Side-chain replacements in a nanobody designed against HPr

The target was the phosphocarrier protein HPr: MLQHETTIVNKLGLHARASAKLTQLAGNYQAEIWMSRNGRRINAKSIMGVMMLAAGIGSTVLIETEGADEKEAMDALLKLIADKFGEGQ

The starting nanobody, numbered sequentially along its chain, was: QLQLVESGGGLVQAGGSMRLSCAASGSISGVLMGWHRQAPGKQRELVAAIYPADTEYDDSVKGRFTISRDNTKNTVYLQMNSLKVEDTAVYYCARYDIRFDSVKEYWGQGTQVTVSS

Folding the sequences together gives this model.
């Protein structure tokens, strides 16, 4: 299992479009993927779960990956978040 | 052009129950639907969501609110029990059309729910 904290940096945070992109990317991996904020832990492969995390810009989230491709999954998710989900801001 | 129309809001005493309805002008089968609320001076927040087989709830309403759907009537419901003053808000129905590189969002006009002590 890998664990990594990161900060949401896109203006709109984990709104519907960002949540869909995250969920679609997470679904490409065999690893289990979890995200946590404020004591709530959700399955990152569930768009409803990701949206319910309610992470706005500046929020810290914990990502956990566990499985055969856990490193690739972590790297991909961190890159997506750092790239502001492709939103330019 | 898809329309969502909320109904069922109003004034209710704390501890009471209320059921909101969201009638869609088109099919909701297989579609991610949600209820949001916006209290005075606060940001709009997702309260409950339903995606064909699954439901999710904000922790503040879990156990008290139930989202459901009737695909034959193209209607989504929010059953609200054990209402509290802090549940006072305008409640909005939302539909999310998920596509490869985007999500198209549709919103209703909102229905006011006021919970008095």
């Amino acid at each position: 299992m890998l664990q990594h904290e990161t900060t949401i940096v896109n203006k709109l945070g984990l709104h519907a479009r960002a949540s869909a992109k995250l969920t679609q990317l997470a679904g490409n991996y065999q690893a289990e993927i979890w995200m946590s904020r404020n004591g709530r832990r959700i399955n990152a492969k569930s768009i409803m779960g990701v949206m319910m995390l309610a992470a706005g810009i500046g929020s810290t989230v914990l990502i956990e990956t566990e499985g055969a491709d856990e490193k690739e999954a972590m790297d991909a998710l961190l890159k997506l978040i750092a790239d502001k989900f492709g939103e330019g801001q | 052009q898809l329309q969502l129309v909320e109904s069922g809001g109003g004034l209710v005493q704390a501890g009471g129950s209320m059921r909101l309805s969201c009638a869609a002008s088109g099919s909701i089968s297989g579609v991610l639907m949600g209820w949001h609320r916006q209290a005075p001076g606060k940001q709009r927040e997702l309260v409950a969501a339903i995606y064909p087989a699954d439901t999710e709830y904000d922790d503040s309403v879990k156990g008290r609110f139930t989202i459901s759907r009737d695909n034959t009537k193209n209607t989504v419901y929010l059953q609200m029990n054990s209402l509290k003053v802090e549940d006072t808000a305008v409640y909005y129905c939302a539909r999310y059309d998920i596509r490869f590189d985007s999500v198209k969002e549709y919103w209703g006009q909102g229905t006011q729910v006021t919970v008095s002590s």

All structures and changes in binding described here were computed predictions, and none was measured experimentally.

The first mutant changed the binder's aspartate 101, in the CDR3 loop, to glutamine. The starting design, its parent, had no reliable placement on HPr, so Asp101 had no assignable contacts. The modelled interaction stayed about the same. The mutant could not be placed with confidence either, and Asp101 was retained.

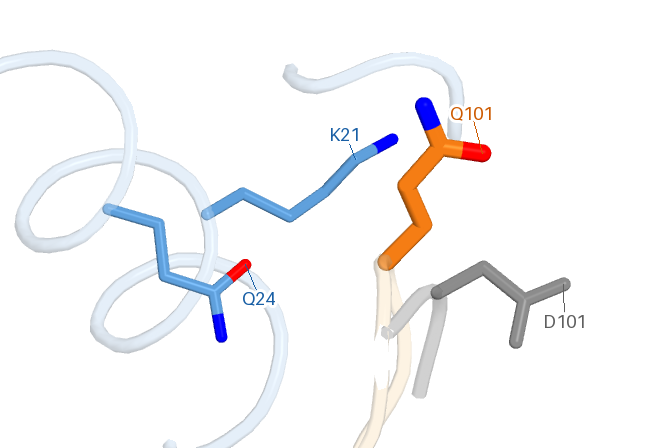
Aspartate 101 to glutamine, with the old side chain in gray, the new one in orange, and the target's Lys21 and Gln24 in blue. In every panel, a dashed line is a polar contact in that particular model; the text follows the consensus of the predictions, so the two can differ.

In CDR2, proline 52, whose contacts were likewise unknown, was changed to glycine. The modelled interaction got stronger, and this mutant became the parent. The nanobody now took a definite position, although Gly52 made no consistent contact with HPr. Glycine allows backbone angles that proline forbids, so it may have let neighboring residues settle against the target.

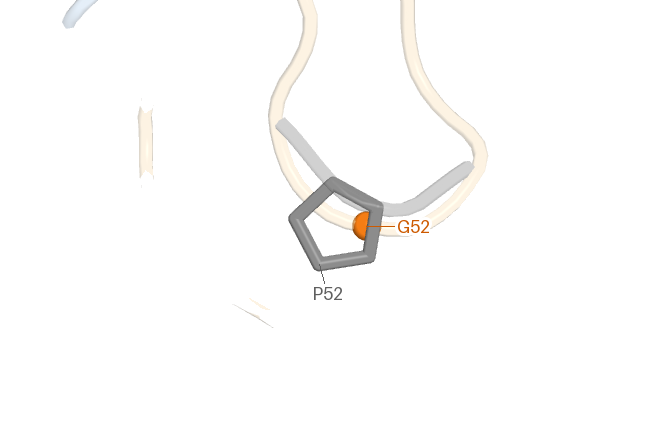
Proline 52 to glycine, with no target residue near enough to show.

Next came glutamate 56 to histidine, also in CDR2. Glu56 formed a salt bridge with the target's Arg40 and rested against its Met48. The modelled interaction became much weaker, and Glu56 stayed. The mutant had no dependable pose, plausibly because a mostly neutral ring could not replace a carboxylate as a partner for arginine.

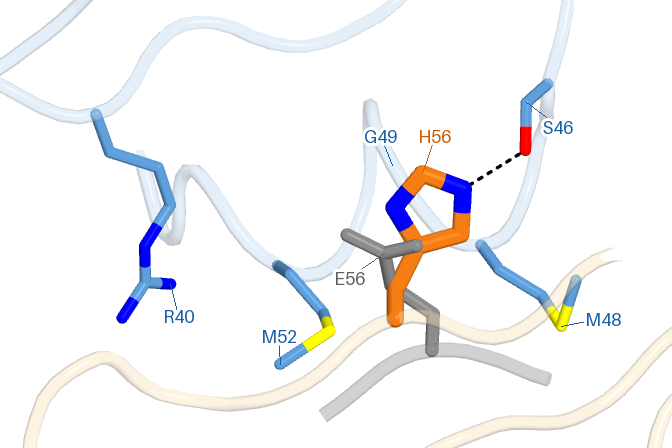
Glutamate 56 to histidine, with target residues including Arg40, Met48 and Met52.

Valine 103, a CDR3 residue lying against HPr's helical Ala16 and Arg17, was changed to glutamine. This weakened the modelled interaction greatly, so the parent was kept. No trustworthy placement remained. A longer, polar side chain probably suited this patch less well than compact, nonpolar valine.

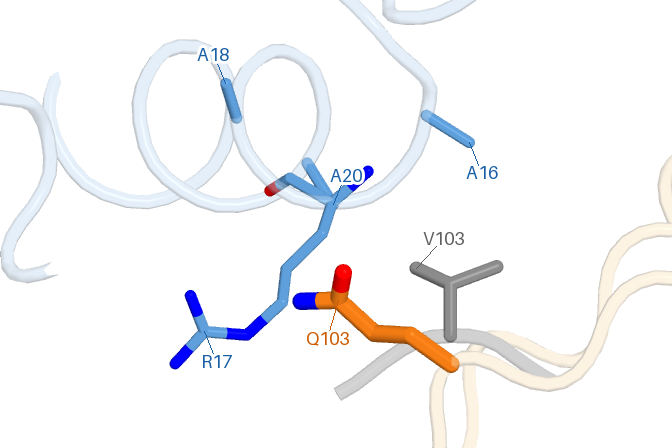
Valine 103 to glutamine, overlaid on the parent's pose beside the target's Ala16, Arg17, Ala18 and Ala20.

Another CDR3 replacement took phenylalanine 100, which had no consistent target contact, to glutamate. The result was a stronger modelled interaction, and Glu100 was carried forward with Gly52. It only grazed HPr's Gln24, so direct contact hardly explained the gain. A charged group may have suited this peripheral position better than a hydrophobic ring.

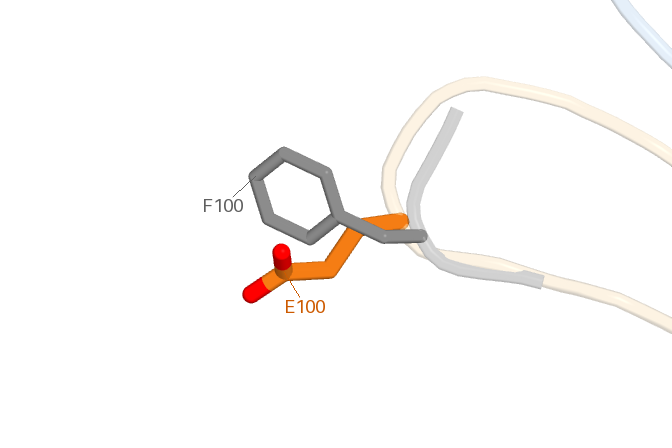
Phenylalanine 100 to glutamate, with no target residue within drawing range.

Its neighbor, arginine 99, which just brushed the target's Gln24, was changed to aspartate. The modelled interaction weakened, and the replacement was dropped. Asp99 kept the faint contact, but the binder's Glu56 lost its salt bridge to HPr's Arg40. Reversing a charge in CDR3 may have shifted how CDR2 met the target.

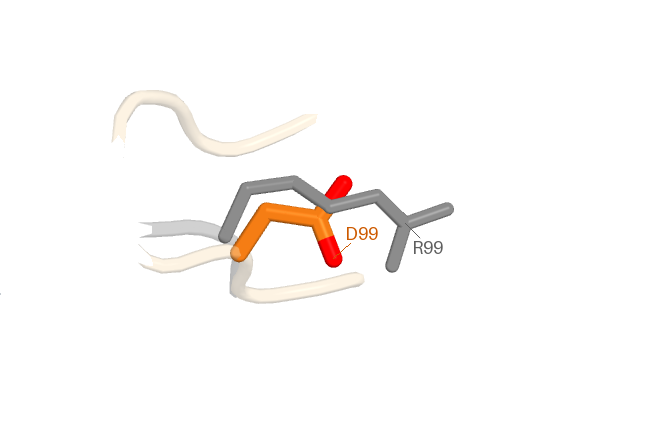
Arginine 99 to aspartate, with no target residue close enough to appear.

Valine 103, still resting on the target's Ala16 and Arg17, was then changed to glutamate. The modelled interaction was weaker than the parent's, and valine remained. Glu103 found no steady partner. Elsewhere, the binder's Ile98 gained contact with HPr's Ala20, while its Glu56 lost the bridge to HPr's Arg40. As with glutamine, the position appeared to need nonpolar packing, despite the nearby arginine.

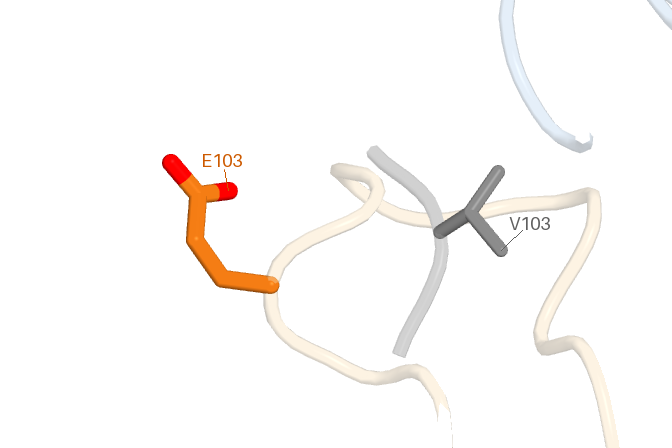
Valine 103 to glutamate, with the parent overlaid on the mutant's pose and no target residue in range.

In CDR2, isoleucine 50 made marginal contact with the target's Met48 and was changed to glutamate. A weaker modelled interaction followed, leaving the parent in place. Glu50 touched the same methionine just as lightly, so the contacts did not explain the loss.

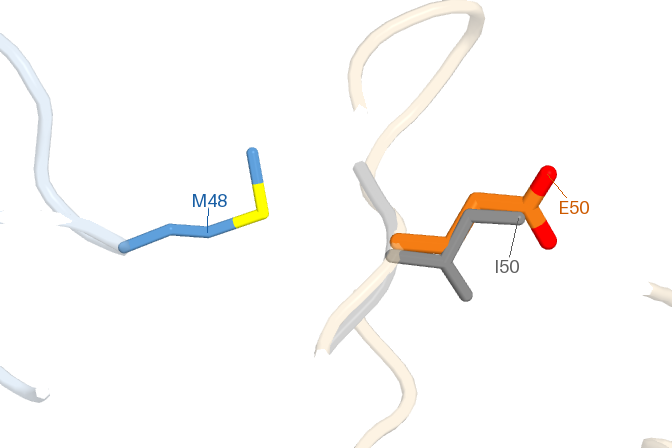
Isoleucine 50 to glutamate, near the target's Met48.

The adjacent alanine 49, which sat against HPr's Met48, was changed to valine. The modelled interaction got far weaker, and alanine was kept. Val49 still met that methionine, and the binder's Asp54 now did too. Valine's extra bulk may have disturbed a close fit, and the added contact evidently did not compensate.

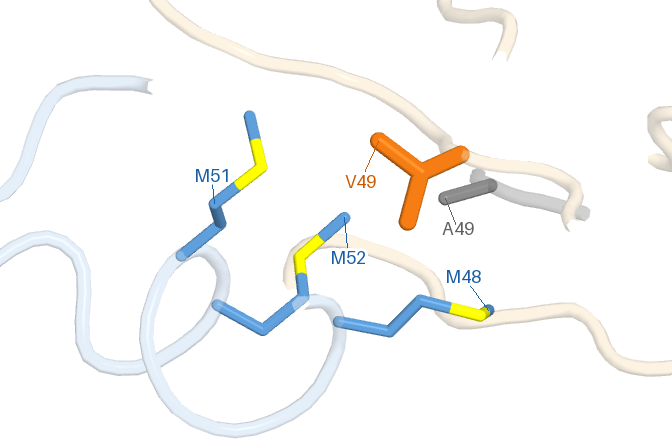
Alanine 49 to valine, with the target's Met48, Met51 and Met52.

Isoleucine 98 to valine altered a CDR3 side chain that leaned on the target's Ile47. The modelled interaction weakened sharply, and Ile98 stayed. The mutant could not be placed reliably. Valine is one carbon shorter and may have lacked the reach to hold this hydrophobic contact.

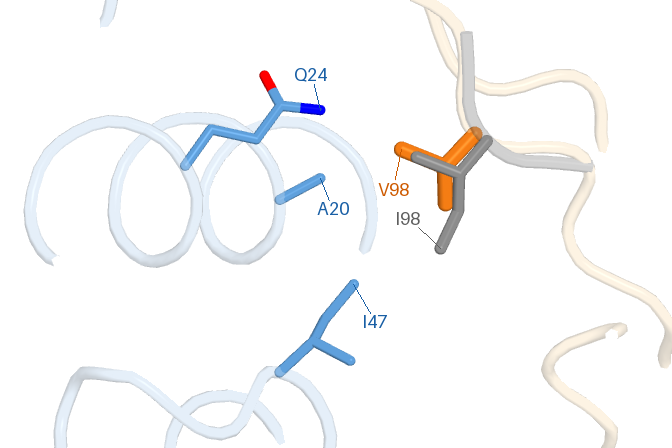
Isoleucine 98 to valine, with the target's Ala20, Gln24 and Ile47.

Glutamate 56 was next changed to isoleucine. In this parent it paired with HPr's Arg40 and lay against its Met48 and Met52. The modelled interaction was much weaker, and the mutant was set aside. Its position on the target became uncertain. Isoleucine is generally a good neighbor for methionine, but it could not supply the charge pairing that probably helped orient CDR2.

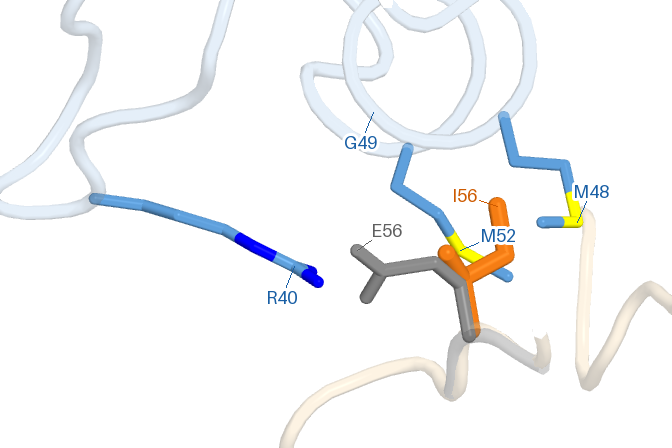
Glutamate 56 to isoleucine, overlaid on the parent's pose with the target's Arg40, Met48, Gly49 and Met52.

Threonine 55, a CDR2 residue that only skimmed the target's Met48, was changed to isoleucine. This gave a weaker modelled interaction and was not carried forward. Ile55 made the same slight contact, while the bridge from the binder's Glu56 to HPr's Arg40 disappeared. The replacement may have nudged its neighbor out of alignment.

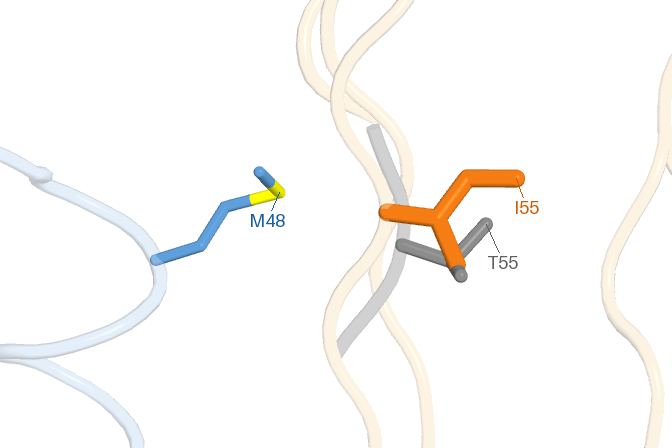
Threonine 55 to isoleucine, beside the target's Met48.

In CDR3, tyrosine 96 packed against both Ala16 and Met51 of HPr and was changed to serine. The modelled interaction became far weaker, so tyrosine was retained. No reliable pose emerged. Serine was probably too small to fill the space the aromatic ring had occupied between these helical residues.

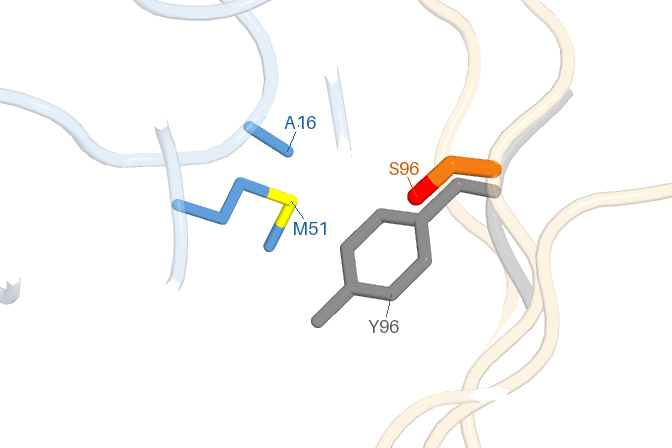
Tyrosine 96 to serine, with the target's Ala16 and Met51.

Glutamate 100, in light contact with the target's Gln24, was changed to aspartate. The modelled interaction got weaker, and Glu100 stayed. Asp100 grazed the same residue, so the contacts offered no explanation. Since both side chains are acidic, length or backbone preference presumably mattered.

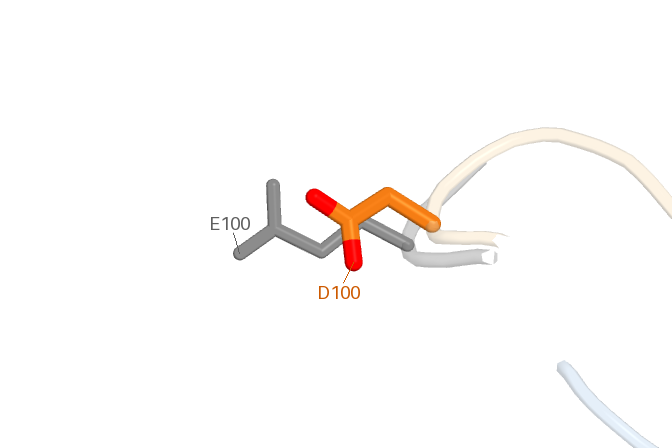
Glutamate 100 to aspartate, with no target residue near enough to draw.

Serine 102 to aspartate changed a CDR3 residue that scarcely reached HPr's Arg17. The modelled interaction grew stronger, and this mutant became the parent. Asp102 formed a salt bridge with that arginine. Turning a glancing contact into a pair of opposite charges was the likely source of the gain.

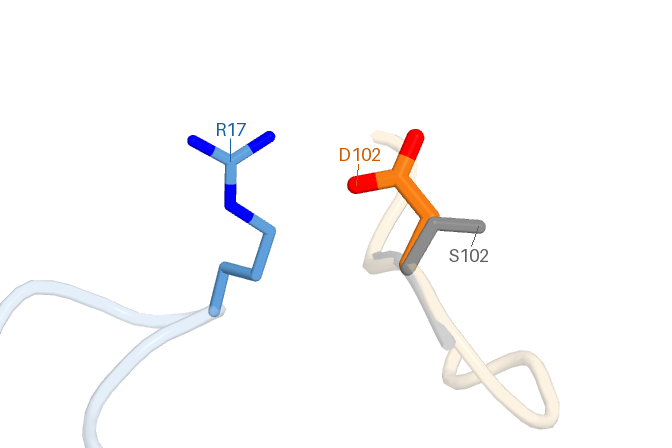
Serine 102 to aspartate, beside the target's Arg17.

On this parent, glutamate 56 was changed to alanine. Glu56 still bridged to the target's Arg40 and contacted its Met48 and Met52. The modelled interaction weakened, and glutamate was kept. Ala56 touched both methionines but made no salt bridge. Together with the histidine and isoleucine mutants, this suggested that packing could not substitute for the negative charge.

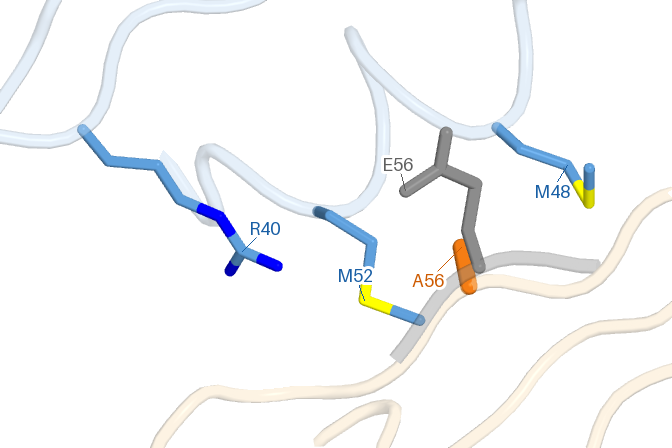
Glutamate 56 to alanine, with the target's Arg40, Met48 and Met52.

Isoleucine 98, still against HPr's Ile47, was changed to leucine. The modelled interaction was essentially unchanged, and the parent was retained. Leu98 preserved the contact, while the binder's Lys62 came near the similarly charged Arg40 of the target. Unlike valine, leucine matches isoleucine in size, which suggested that bulk and reach mattered more here than branching.

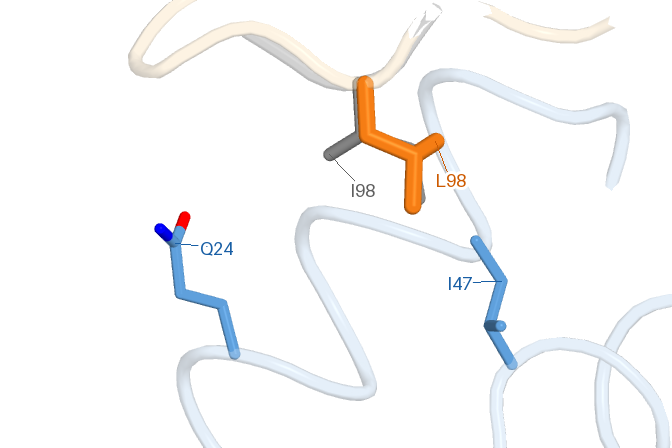
Isoleucine 98 to leucine, with the target's Gln24 and Ile47.

The best design combined proline 52 to glycine, phenylalanine 100 to glutamate and serine 102 to aspartate. Its modelled interaction was far stronger than the starting design's, and its interface was predicted with moderate confidence.

Its sequence was: QLQLVESGGGLVQAGGSMRLSCAASGSISGVLMGWHRQAPGKQRELVAAIYGADTEYDDSVKGRFTISRDNTKNTVYLQMNSLKVEDTAVYYCARYDIREDDVKEYWGQGTQVTVSS

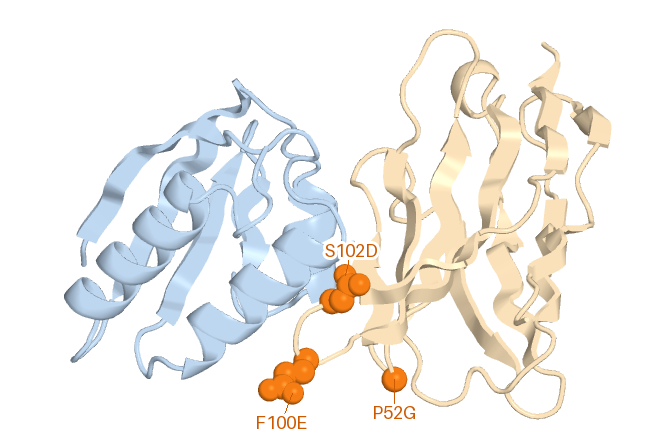
The whole final complex, with HPr in pale blue, the nanobody in pale orange, and side chains that differ from the start as orange spheres.

Overall, the predictions favored a binder that covered HPr's helical Ile47, Met48, Met51 and Met52 with well-fitted hydrophobic side chains. The nanobody supplied Leu32, Leu46, Ala49, Tyr51, Tyr96 and Ile98, although Leu32, Leu46 and Tyr51 were never varied. The preferred residues were small at position 49, large and aromatic at 96, and isoleucine or leucine at 98. Compact, nonpolar Val103 extended the packing to the target's Ala16 and Arg17.

Around that patch, the predictions favored acidic partners for HPr's arginines. The binder's Glu56 and Asp58 paired with the target's Arg40, supported by a backbone hydrogen bond from the binder's Tyr57, and its Asp102 paired with the target's Arg17. Binder positions with little direct contact also mattered, with glycine preferred at 52 and glutamate at 100. The predictions disfavored removing the charge at 56, enlarging 49, shrinking 96 or 98, making 103 polar, or putting isoleucine at 55. Negative charge was not favored everywhere, since adding it at 50, 99 or 103 weakened the modelled interaction.